An antibody Fv against a Hymenobacter tetratricopeptide repeat protein

A glutamate stands out on the helical face of this target, a tetratricopeptide repeat protein from Hymenobacter siberiensis, because both chains of the starting antibody reach it. All structures and binding changes described here come from computation, not experiment.

Target sequence: MYLAQKAWQLARQLNFDKGRGRAQGVIGMVLRERGELPKAYANQQIALQLSCQSHNPEGEASTLNGLGNISLDLRQYPEAIEHYRASEVLYRRL

Starting design: VH: EVQLVQSGAEVKKPGESLKISCKASGYTFTLGWIGWVRQMPGKGLEWMGIILPLDSNTRYSPSFQGQVTISADKSISTAYLQWSSLKASDTAMYYCARGLSYPRGYGYWGQGTLVTVSS VL: DIQMTQSPSSLSASVGDRVTITCQASQDVYYYLNWYQQKPGKAPKLLIYDADFLHTGVPSRFSGSGSGTDFTLTISSLQPEDIATYYCQQYYVNYPYTFGQGTKVEIK

Here is the predicted structure of the unmutated complex.
């Protein structure tokens, strides 16, 4: 009885964390399109952490690409390369 | 070239305050996580906490929460580790380090700041 | 907190030997595991990230393997410059991002 309720609540919480990760990633992309690049970067860092917390490696890799893209927009090429390499590492696992 | 240059060694007494620094160069300071790591004499590495200078997003190990303050000054590309009241048990080497894509993979490290607290 | 236990605590080996160091997590950390090398009197250096990816500039004699709770760092042919203490670090979810206690490697 209580164990089944607890398992169901945990499953809801995991789906919530994935949804929050996607929402934060979308906010970051909108901010990037508006040219608010530092805010876009900060939002993508949050999205990345939420993807790790929900064990969502596809979301993790996509978010790292987003961080790379924002870093390119900021003309921060070494940082962009670091993010793209991290994304490549994850894609090799998938 | 990414560099993290830490402030010099400190010799302090119990109860004194201290603020040590980590000056970063060779990358965009606001976009990298800066972490702090303690190493007590003859002991291993202990994760203390991290900060993203862009928005001062700061996180602490529970063992260090309330014991130290991590901060950053974006205008001079410098991160700080601060104690309001030192203890003899704070005697250690303190490293700052920059994360790769997250606060997790420390690819660049400062040279360390030795803090000695003795009466 | 996730506890990281390294084995052995120390070892001595000859130049050219294959050396293995293990790291065990108290719970599943999936692939969120790094390895660092710390030479005496120096700051640590990142060797391996995400369990098995070599950091830029690290010699190919170093490799990492494992996932979940059990991880291994391997030095395929030990060199004199590999005298150091090696640390694993997990960074799975909530902080703290804990280190193992270290493995000291010496040359016979």
């Amino acid at each position: 009885m209580y164990l089944a309720q607890k398992a169901w609540q945990l499953a809801r919480q995991l789906n919530f964390d994935k949804g929050r990760g996607r929402a934060q990633g979308v906010i970051g992309m909108v901010l990037r399109e508006r040219g608010e690049l530092p805010k876009a970067y900060a939002n993508q860092q949050i999205a990345l952490q939420l993807s790790c917390q929900s064990h969502n490696p596809e979301g993790e890799a996509s978010t790292l690409n987003g961080l790379g893209n924002i870093s390119l927009d900021l003309r921060q090429y070494p940082e962009a390369i670091e993010h793209y390499r991290a994304s490549e590492v994850l894609y090799r696992r998938l | 070239e990414v560099q993290l240059v830490q402030s010099g060694a400190e010799v302090k007494k119990p109860g004194e305050s201290l603020k040590i620094s980590c000056k970063a160069s060779g990358y965009t300071f606001t976009l990298g996580w800066i972490g702090w790591v303690r190493q007590m004499p003859g002991k291993g590495l202990e994760w203390m906490g991290i900060i993203l200078p862009l928005d001062s997003n700061t996180r602490y190990s529970p063992s260090f929460q309330g014991q130290v303050t991590i901060s950053a000054d974006k205008s001079i590309s410098t991160a700080y580790l601060q104690w309001s009241s030192l203890k003899a048990s704070d005697t250690a080497m303190y490293y700052c380090a920059r994360g790769l894509s997250y606060p997790r993979g420390y690819g660049y490290w400062g040279q360390g700041t030795l803090v000695t607290v003795s009466s | 907190d996730i506890q990281m236990t390294q084995s052995p605590s120390s070892l001595s080996a000859s130049v050219g030997d294959r050396v293995t160091i293990t790291c065990q997590a108290s719970q599943d950390v999936y692939y969120y595991l790094n390895w660092y090398q710390q030479k005496p009197g120096k700051a640590p250096k990142l060797l391996i990230y995400d369990a098995d990816f070599l950091h830029t500039g690290v010699p190919s004699r170093f490799s990492g393997s494992g996932s979940g709770t059990d991880f291994t760092l391997t030095i395929s042919s030990l060199q004199p410059e590999d005298i150091a203490t090696y640390y694993c670090q997990q960074y799975y979810v909530n902080y703290p991002y804990t280190f193992g206690q270290g493995t000291k490697v010496e040359i016979k």

Antibody residues are marked HC for the heavy chain or LC for the light chain, and unmarked residues belong to the target. Numbering runs sequentially along each chain and follows no antibody scheme.

The glutamate is E60, which forms a salt bridge with HC R104 and hydrogen bonds with LC Y31 and LC Y32. Elsewhere, the first two heavy-chain loops lie along P38, Y41, Q45 and Q76, while the second light-chain loop covers V89 and R93. Each mutant is made from the best design so far and compared with it.

1. This mutant combines R to Q at HC position 98 with D to K at LC position 52, and it ranks far worse. Both original residues form salt bridges, HC R98 with E82 and LC D52 with R93. The mutant has no reliable modelled pose, so its contacts are unknown. Glutamine removes one charge pairing and lysine would put a positive charge beside an arginine, so either edit could be responsible. The starting design stays.

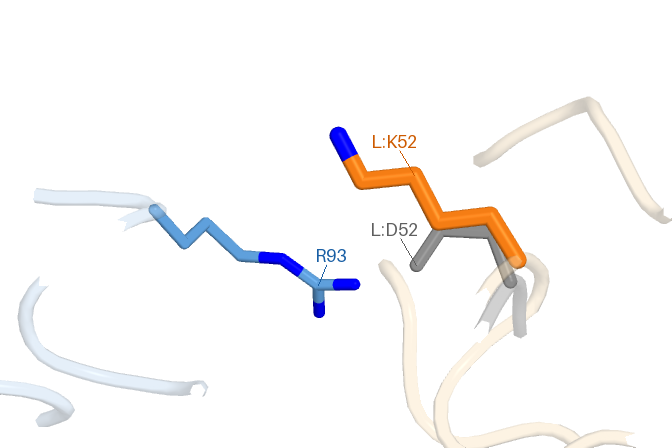
D to K at LC position 52 near target R93, with the old side chain gray, the new one orange and the target blue, as in all the close-ups. The close-ups each come from a single predicted structure, whose polar contacts are dashed; the discussion ignores those that don't recur across predictions.

2. With L to Y at HC position 31 and Y to A at LC position 32, predicted affinity rises. HC Y31 keeps the leucine's backbone hydrogen bond to Y41 and its packing against Y41 and L74, and the longer side chain also reaches Q76. LC A32 gives up the tyrosine's contacts with C52 and E60. The hydrogen bonds from HC T28 to Q76 and from LC Y31 to E60 also go, as does LC Y30's contact with H55. The added reach of HC Y31 may outweigh these losses, though the edits are not tested separately. Both are carried forward.

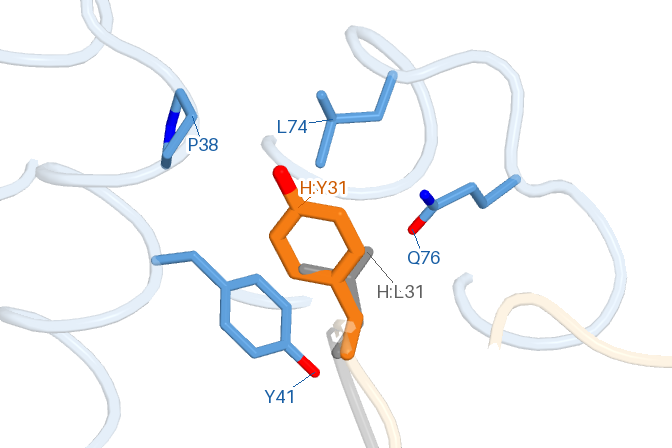
L to Y at HC position 31, with target P38, Y41, L74 and Q76.

3. Y to L at HC position 31, together with L to N at HC position 100, is predicted to impair binding severely. The first edit removes the ring lying against Y41, L74 and Q76. The second puts a polar amide in place of a leucine in the third heavy-chain loop that only grazes E82. No dependable pose emerges, and the earlier contacts do not explain so large a drop, since the starting design docks with HC L31. Neither edit is kept.

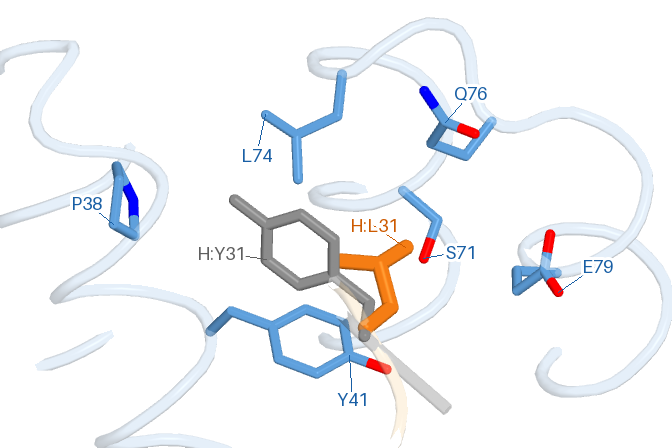
Y to L at HC position 31, with target P38, Y41, S71, L74, Q76 and E79.

4. The edits are R to V at HC position 98 and N to G at LC position 94, and predicted affinity falls sharply. Valine cannot replace the salt bridge from HC R98 to E82, while LC N94 has only glancing contact with Q49 and Q53. The mutant's placement is uncertain. Losing HC R98 is the common thread with mutant 1, which suggests that its charge matters, although glycine could also loosen the light-chain loop. Both edits are dropped.

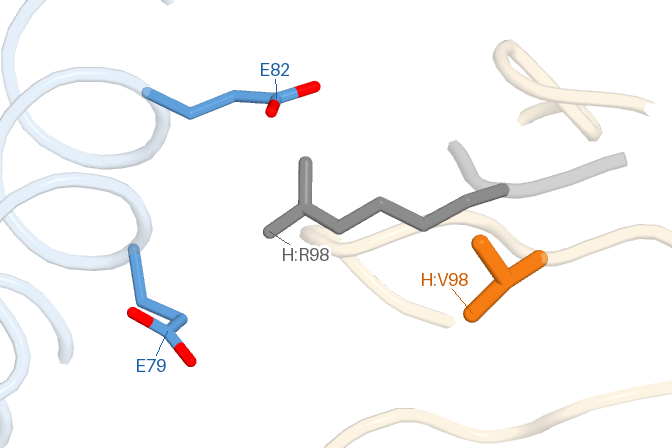
R to V at HC position 98, with target E79 and E82.

5. A mutant carrying D to N at LC position 52 and Y to F at LC position 92 ranks much worse. In the best design so far, LC D52 pairs with both R92 and R93, and LC Y92 packs against H55 and hydrogen bonds to it. The edits nearly preserve shape but remove a charge and a hydroxyl. With no trustworthy pose to inspect, it is only an inference that these polar groups help hold the light chain in place. The design from mutant 2 stands.

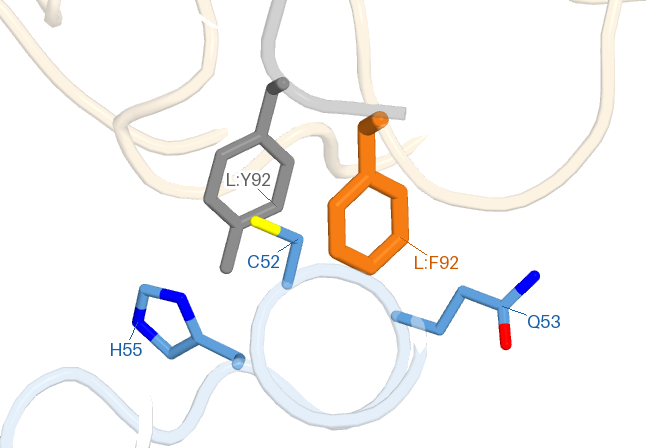
Y to F at LC position 92, with target C52, Q53 and H55.

6. A to Y at LC position 32 and F to Y at LC position 53 are together predicted to improve binding. The restored LC Y32 again packs against C52 and E60 and hydrogen bonds to E60, which alanine cannot do. LC Y53 rests on V89 and R92 just as the phenylalanine does. HC P103 gains contact with C52, and LC Y30 and LC Y31 with H55, while LC D50 loses its V89 contact and R93 salt bridge, and LC Y92 its hydrogen bond to H55. Refilling the space beside E60 seems the likelier source of the gain. Both edits are kept.

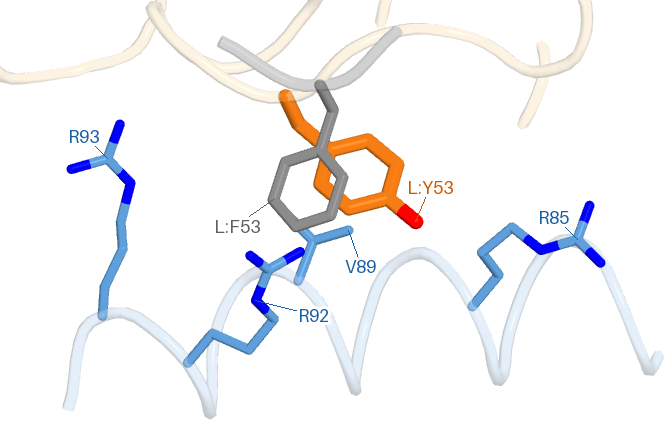
F to Y at LC position 53, with target R85, V89, R92 and R93.

7. Pairing L to N at HC position 52 with R to V at HC position 104 makes predicted affinity fall steeply. HC L52 merely brushes Q45, but HC R104 forms the salt bridge to E60 and lies against A86. Valine has neither the length nor the charge for that role, making it the more plausible cause, though the mutant yields no credible pose to confirm this. The pair is discarded.

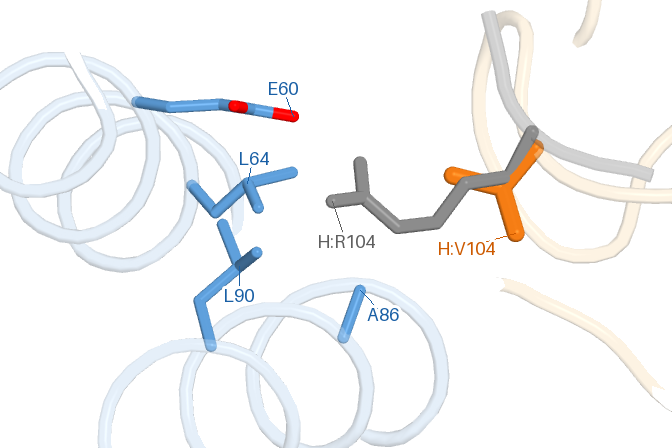
R to V at HC position 104, laid onto the earlier design's pose, with target E60, L64, A86 and L90.

8. L to M at HC position 54 with Y to K at LC position 32 is predicted to diminish binding greatly. HC M54 touches only A42, whereas the branched leucine also covers P38 and Y41. LC K32 forms a salt bridge with E60 but loses the ring's packing against C52 and E60, and HC R104 loses its own bridge to that glutamate. The two positive side chains may be competing for one partner. LC Y31 also leaves H55, and LC Y53 leaves R92. The best design so far is unchanged.

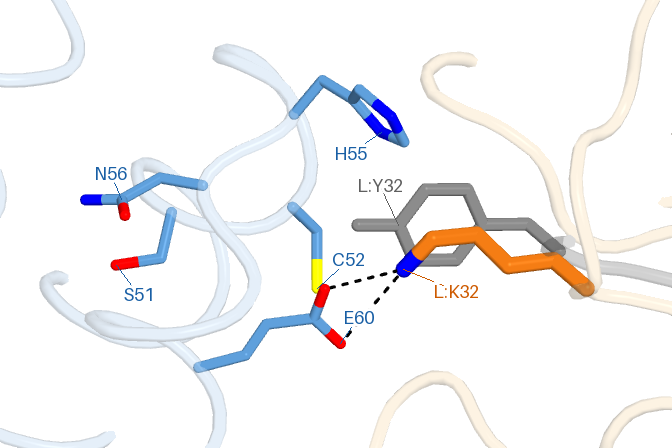
Y to K at LC position 32, with target S51, C52, H55, N56 and E60.

9. This mutant has Y to L at HC position 31 and L to T at HC position 100, and it ranks worse. HC L31 holds on to Y41 and L74 but falls short of Q76. HC T100 sits more closely against E82 than the leucine does, and LC Y95 gains a hydrogen bond to Q49, yet these additions do not rescue the mutant. Along with mutants 2 and 3, the result points toward tyrosine over leucine at HC position 31. Neither edit goes forward.

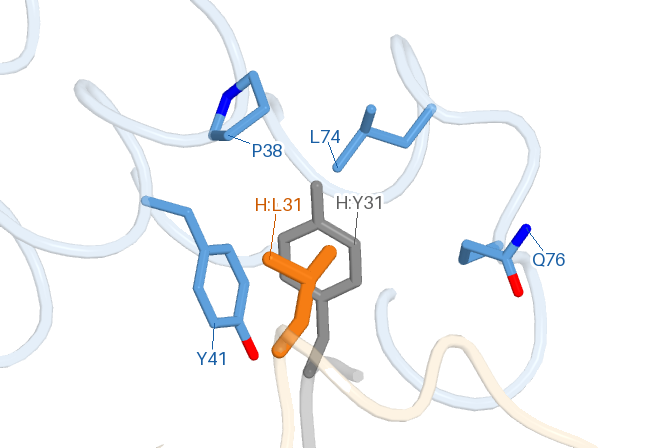
Y to L at HC position 31, with target P38, Y41, L74 and Q76.

10. After R to F at HC position 104 and Y to H at LC position 53, predicted affinity is far lower. Phenylalanine offers bulk near A86 but no charge for E60, and histidine is a smaller, more polar cover for V89 and R92 than tyrosine. The pose is too uncertain to give new contacts. Read beside mutant 7, this suggests that hydrophobic side chains, small or large, are poor substitutes for HC R104. Both edits are set aside.

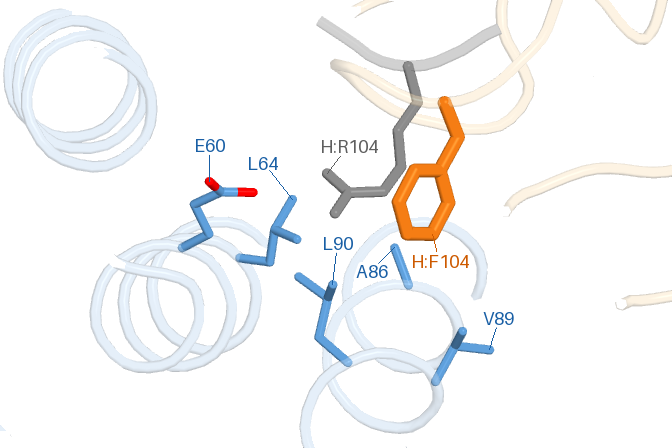
R to F at HC position 104, with target E60, L64, A86, V89 and L90.

11. T to H at HC position 28 and V to H at LC position 93 are predicted to boost binding. HC H28 keeps the threonine's contact with Q76 and its backbone and side-chain hydrogen bonds to E79, and adds packing against E79. A polar ring seems well suited to this polar patch. LC H93 lightly touches L10, C52 and Q53, where valine has no lasting contact. LC Y32 now packs against H55 and hydrogen bonds to it, while LC N94 loses a hydrogen bond to Q53. Either histidine could account for the gain, and both are retained.

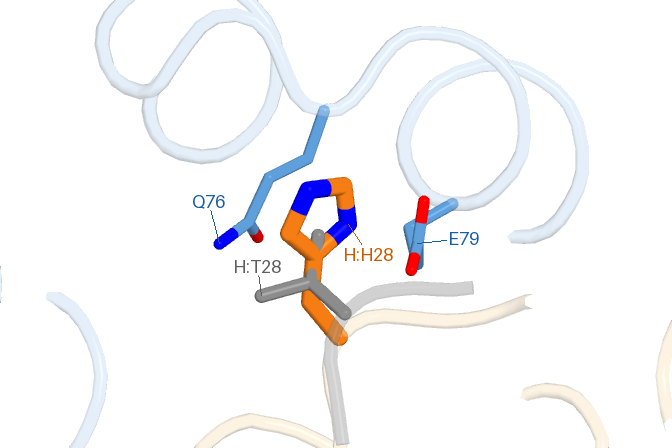
T to H at HC position 28, with target Q76 and E79.

12. With Y to N at HC position 31 and Y to H at LC position 31, the mutant ranks far worse. HC N31 stays on Y41 and hydrogen bonds to Q76, but no longer packs against L74 or Q76. LC H31 still lies on L90 and R93, yet loses the H55 contact and the hydrogen bond to E60. HC H28's side-chain bond to E79 and LC Y32's packing on H55 also disappear. Both replacements appear too short to span what the tyrosines cover. The design from mutant 11 stays.

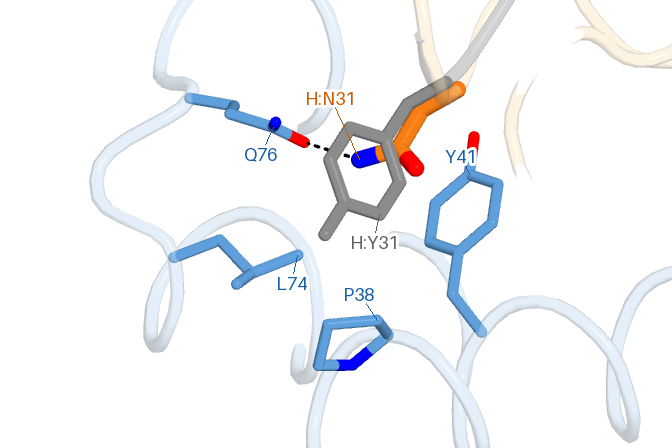
Y to N at HC position 31, with target P38, Y41, L74 and Q76.

13. Combining H to L at HC position 28 with Y to H at LC position 32 is predicted to impair binding. HC L28 packs against Q76 and bonds to it through the backbone, but loses all contact with E79, an unsuitable partner for a hydrocarbon side chain. LC H32 keeps C52 and the hydrogen bond to E60 while giving up H55 and packing on E60. Nearby, HC Y31 trades Q76 for P38 and HC P103 leaves C52, while HC Y108 bonds to E82 and LC Y31 packs against E60. The mutant is not carried forward.

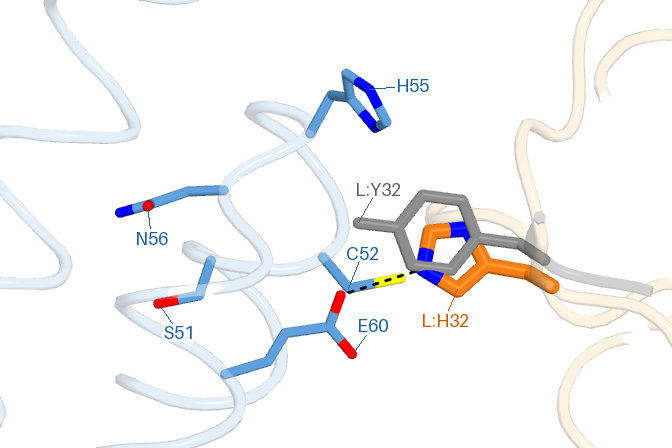
Y to H at LC position 32, with target S51, C52, H55, N56 and E60.

14. Y to H at LC position 32, now with Y to D at LC position 95, ranks better. LC H32 again keeps C52 and the hydrogen bond to E60. LC D95 makes no lasting target contact, giving up the tyrosine's packing and hydrogen bond with Q49. However, HC R59 now packs against Q49, LC Y91 against C52 and LC Y31 against E60, so the smaller side chains may let their neighbours settle closer. Because mutant 13 shares LC H32 and the same parent, its decline more likely reflects HC L28. Both edits are adopted.

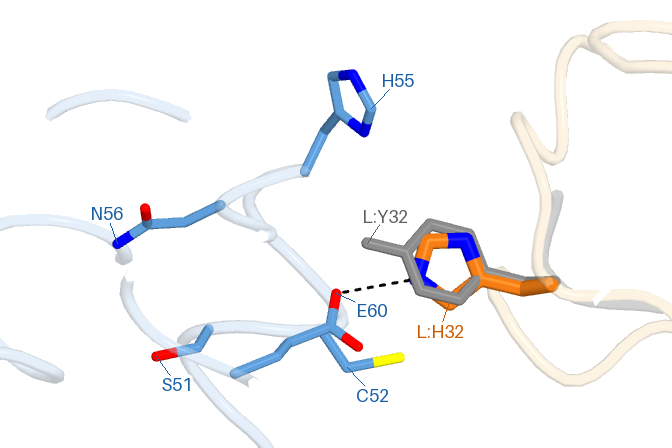
Y to H at LC position 32, with target S51, C52, H55, N56 and E60.

15. For Y to E at HC position 31 with S to N at HC position 101, predicted affinity falls a long way. HC E31 keeps contact with Y41 and Q76 and adds hydrogen bonds to S71 and Q76, but loses L74. HC N101 preserves the serine's hydrogen bond to H83 and adds packing against L64 and H83, while HC R59 leaves Q49. The added contacts do not explain the drop. One possibility is the cost of placing a charge where a ring covered hydrophobic surface. Neither edit is kept.

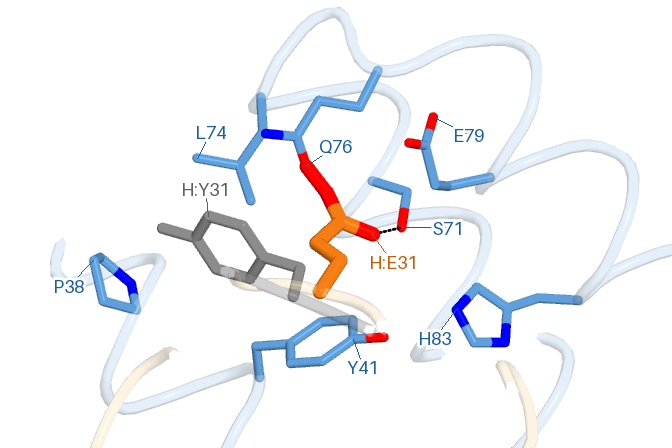
Y to E at HC position 31, with target P38, Y41, S71, L74, Q76, E79 and H83.

The best design overall is mutant 14, which ranks far better than the start and has a confidently modelled interface. It differs from the start at HC H28, HC Y31, LC H32, LC Y53, LC H93 and LC D95.

Final design: VH: EVQLVQSGAEVKKPGESLKISCKASGYHFTYGWIGWVRQMPGKGLEWMGIILPLDSNTRYSPSFQGQVTISADKSISTAYLQWSSLKASDTAMYYCARGLSYPRGYGYWGQGTLVTVSS VL: DIQMTQSPSSLSASVGDRVTITCQASQDVYYHLNWYQQKPGKAPKLLIYDADYLHTGVPSRFSGSGSGTDFTLTISSLQPEDIATYYCQQYYHNDPYTFGQGTKVEIK

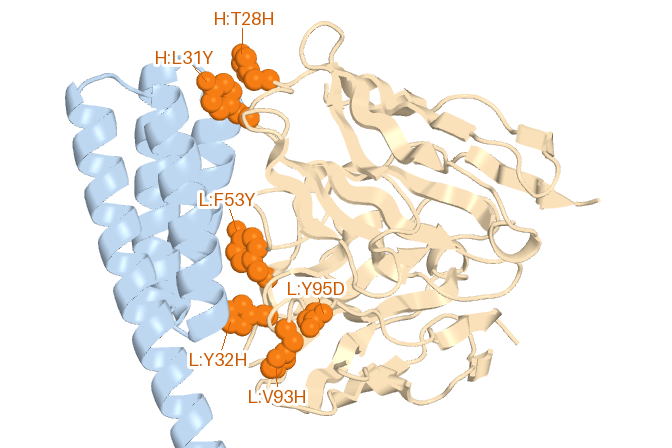
The whole final complex, with the target pale blue, the binder pale orange and the side chains that differ from the start as orange spheres.

Since every edit comes paired with another, the lessons for single positions are inferences. The predictions favor complementary charges at HC R104 for E60, HC R98 for E82 and LC D52 for R93. Every mutant that replaces one of these ranks far worse and lacks a reliable pose.

They also favor tyrosine at HC position 31 to span Y41, L74 and Q76, and a polar side chain such as histidine at HC position 28 for E79. Around E60 and C52, the preferred arrangement is tyrosine at LC position 31 with a hydrogen-bonding ring, histidine or tyrosine, at LC position 32. Leucine at HC position 54 covers P38, Y41 and A42, and tyrosine or phenylalanine at LC position 53 covers V89. HC W33 on Q45, HC S101 on H83 and LC Y92 beside H55 complete the main contacts.

The predictions argue against neutralizing or reversing the salt-bridging residues, adding a lysine beside HC R104 at E60, and replacing either chain's Y31 with a shorter side chain. On this target, a new hydrogen bond or salt bridge often fails to make up for the packing lost to obtain it.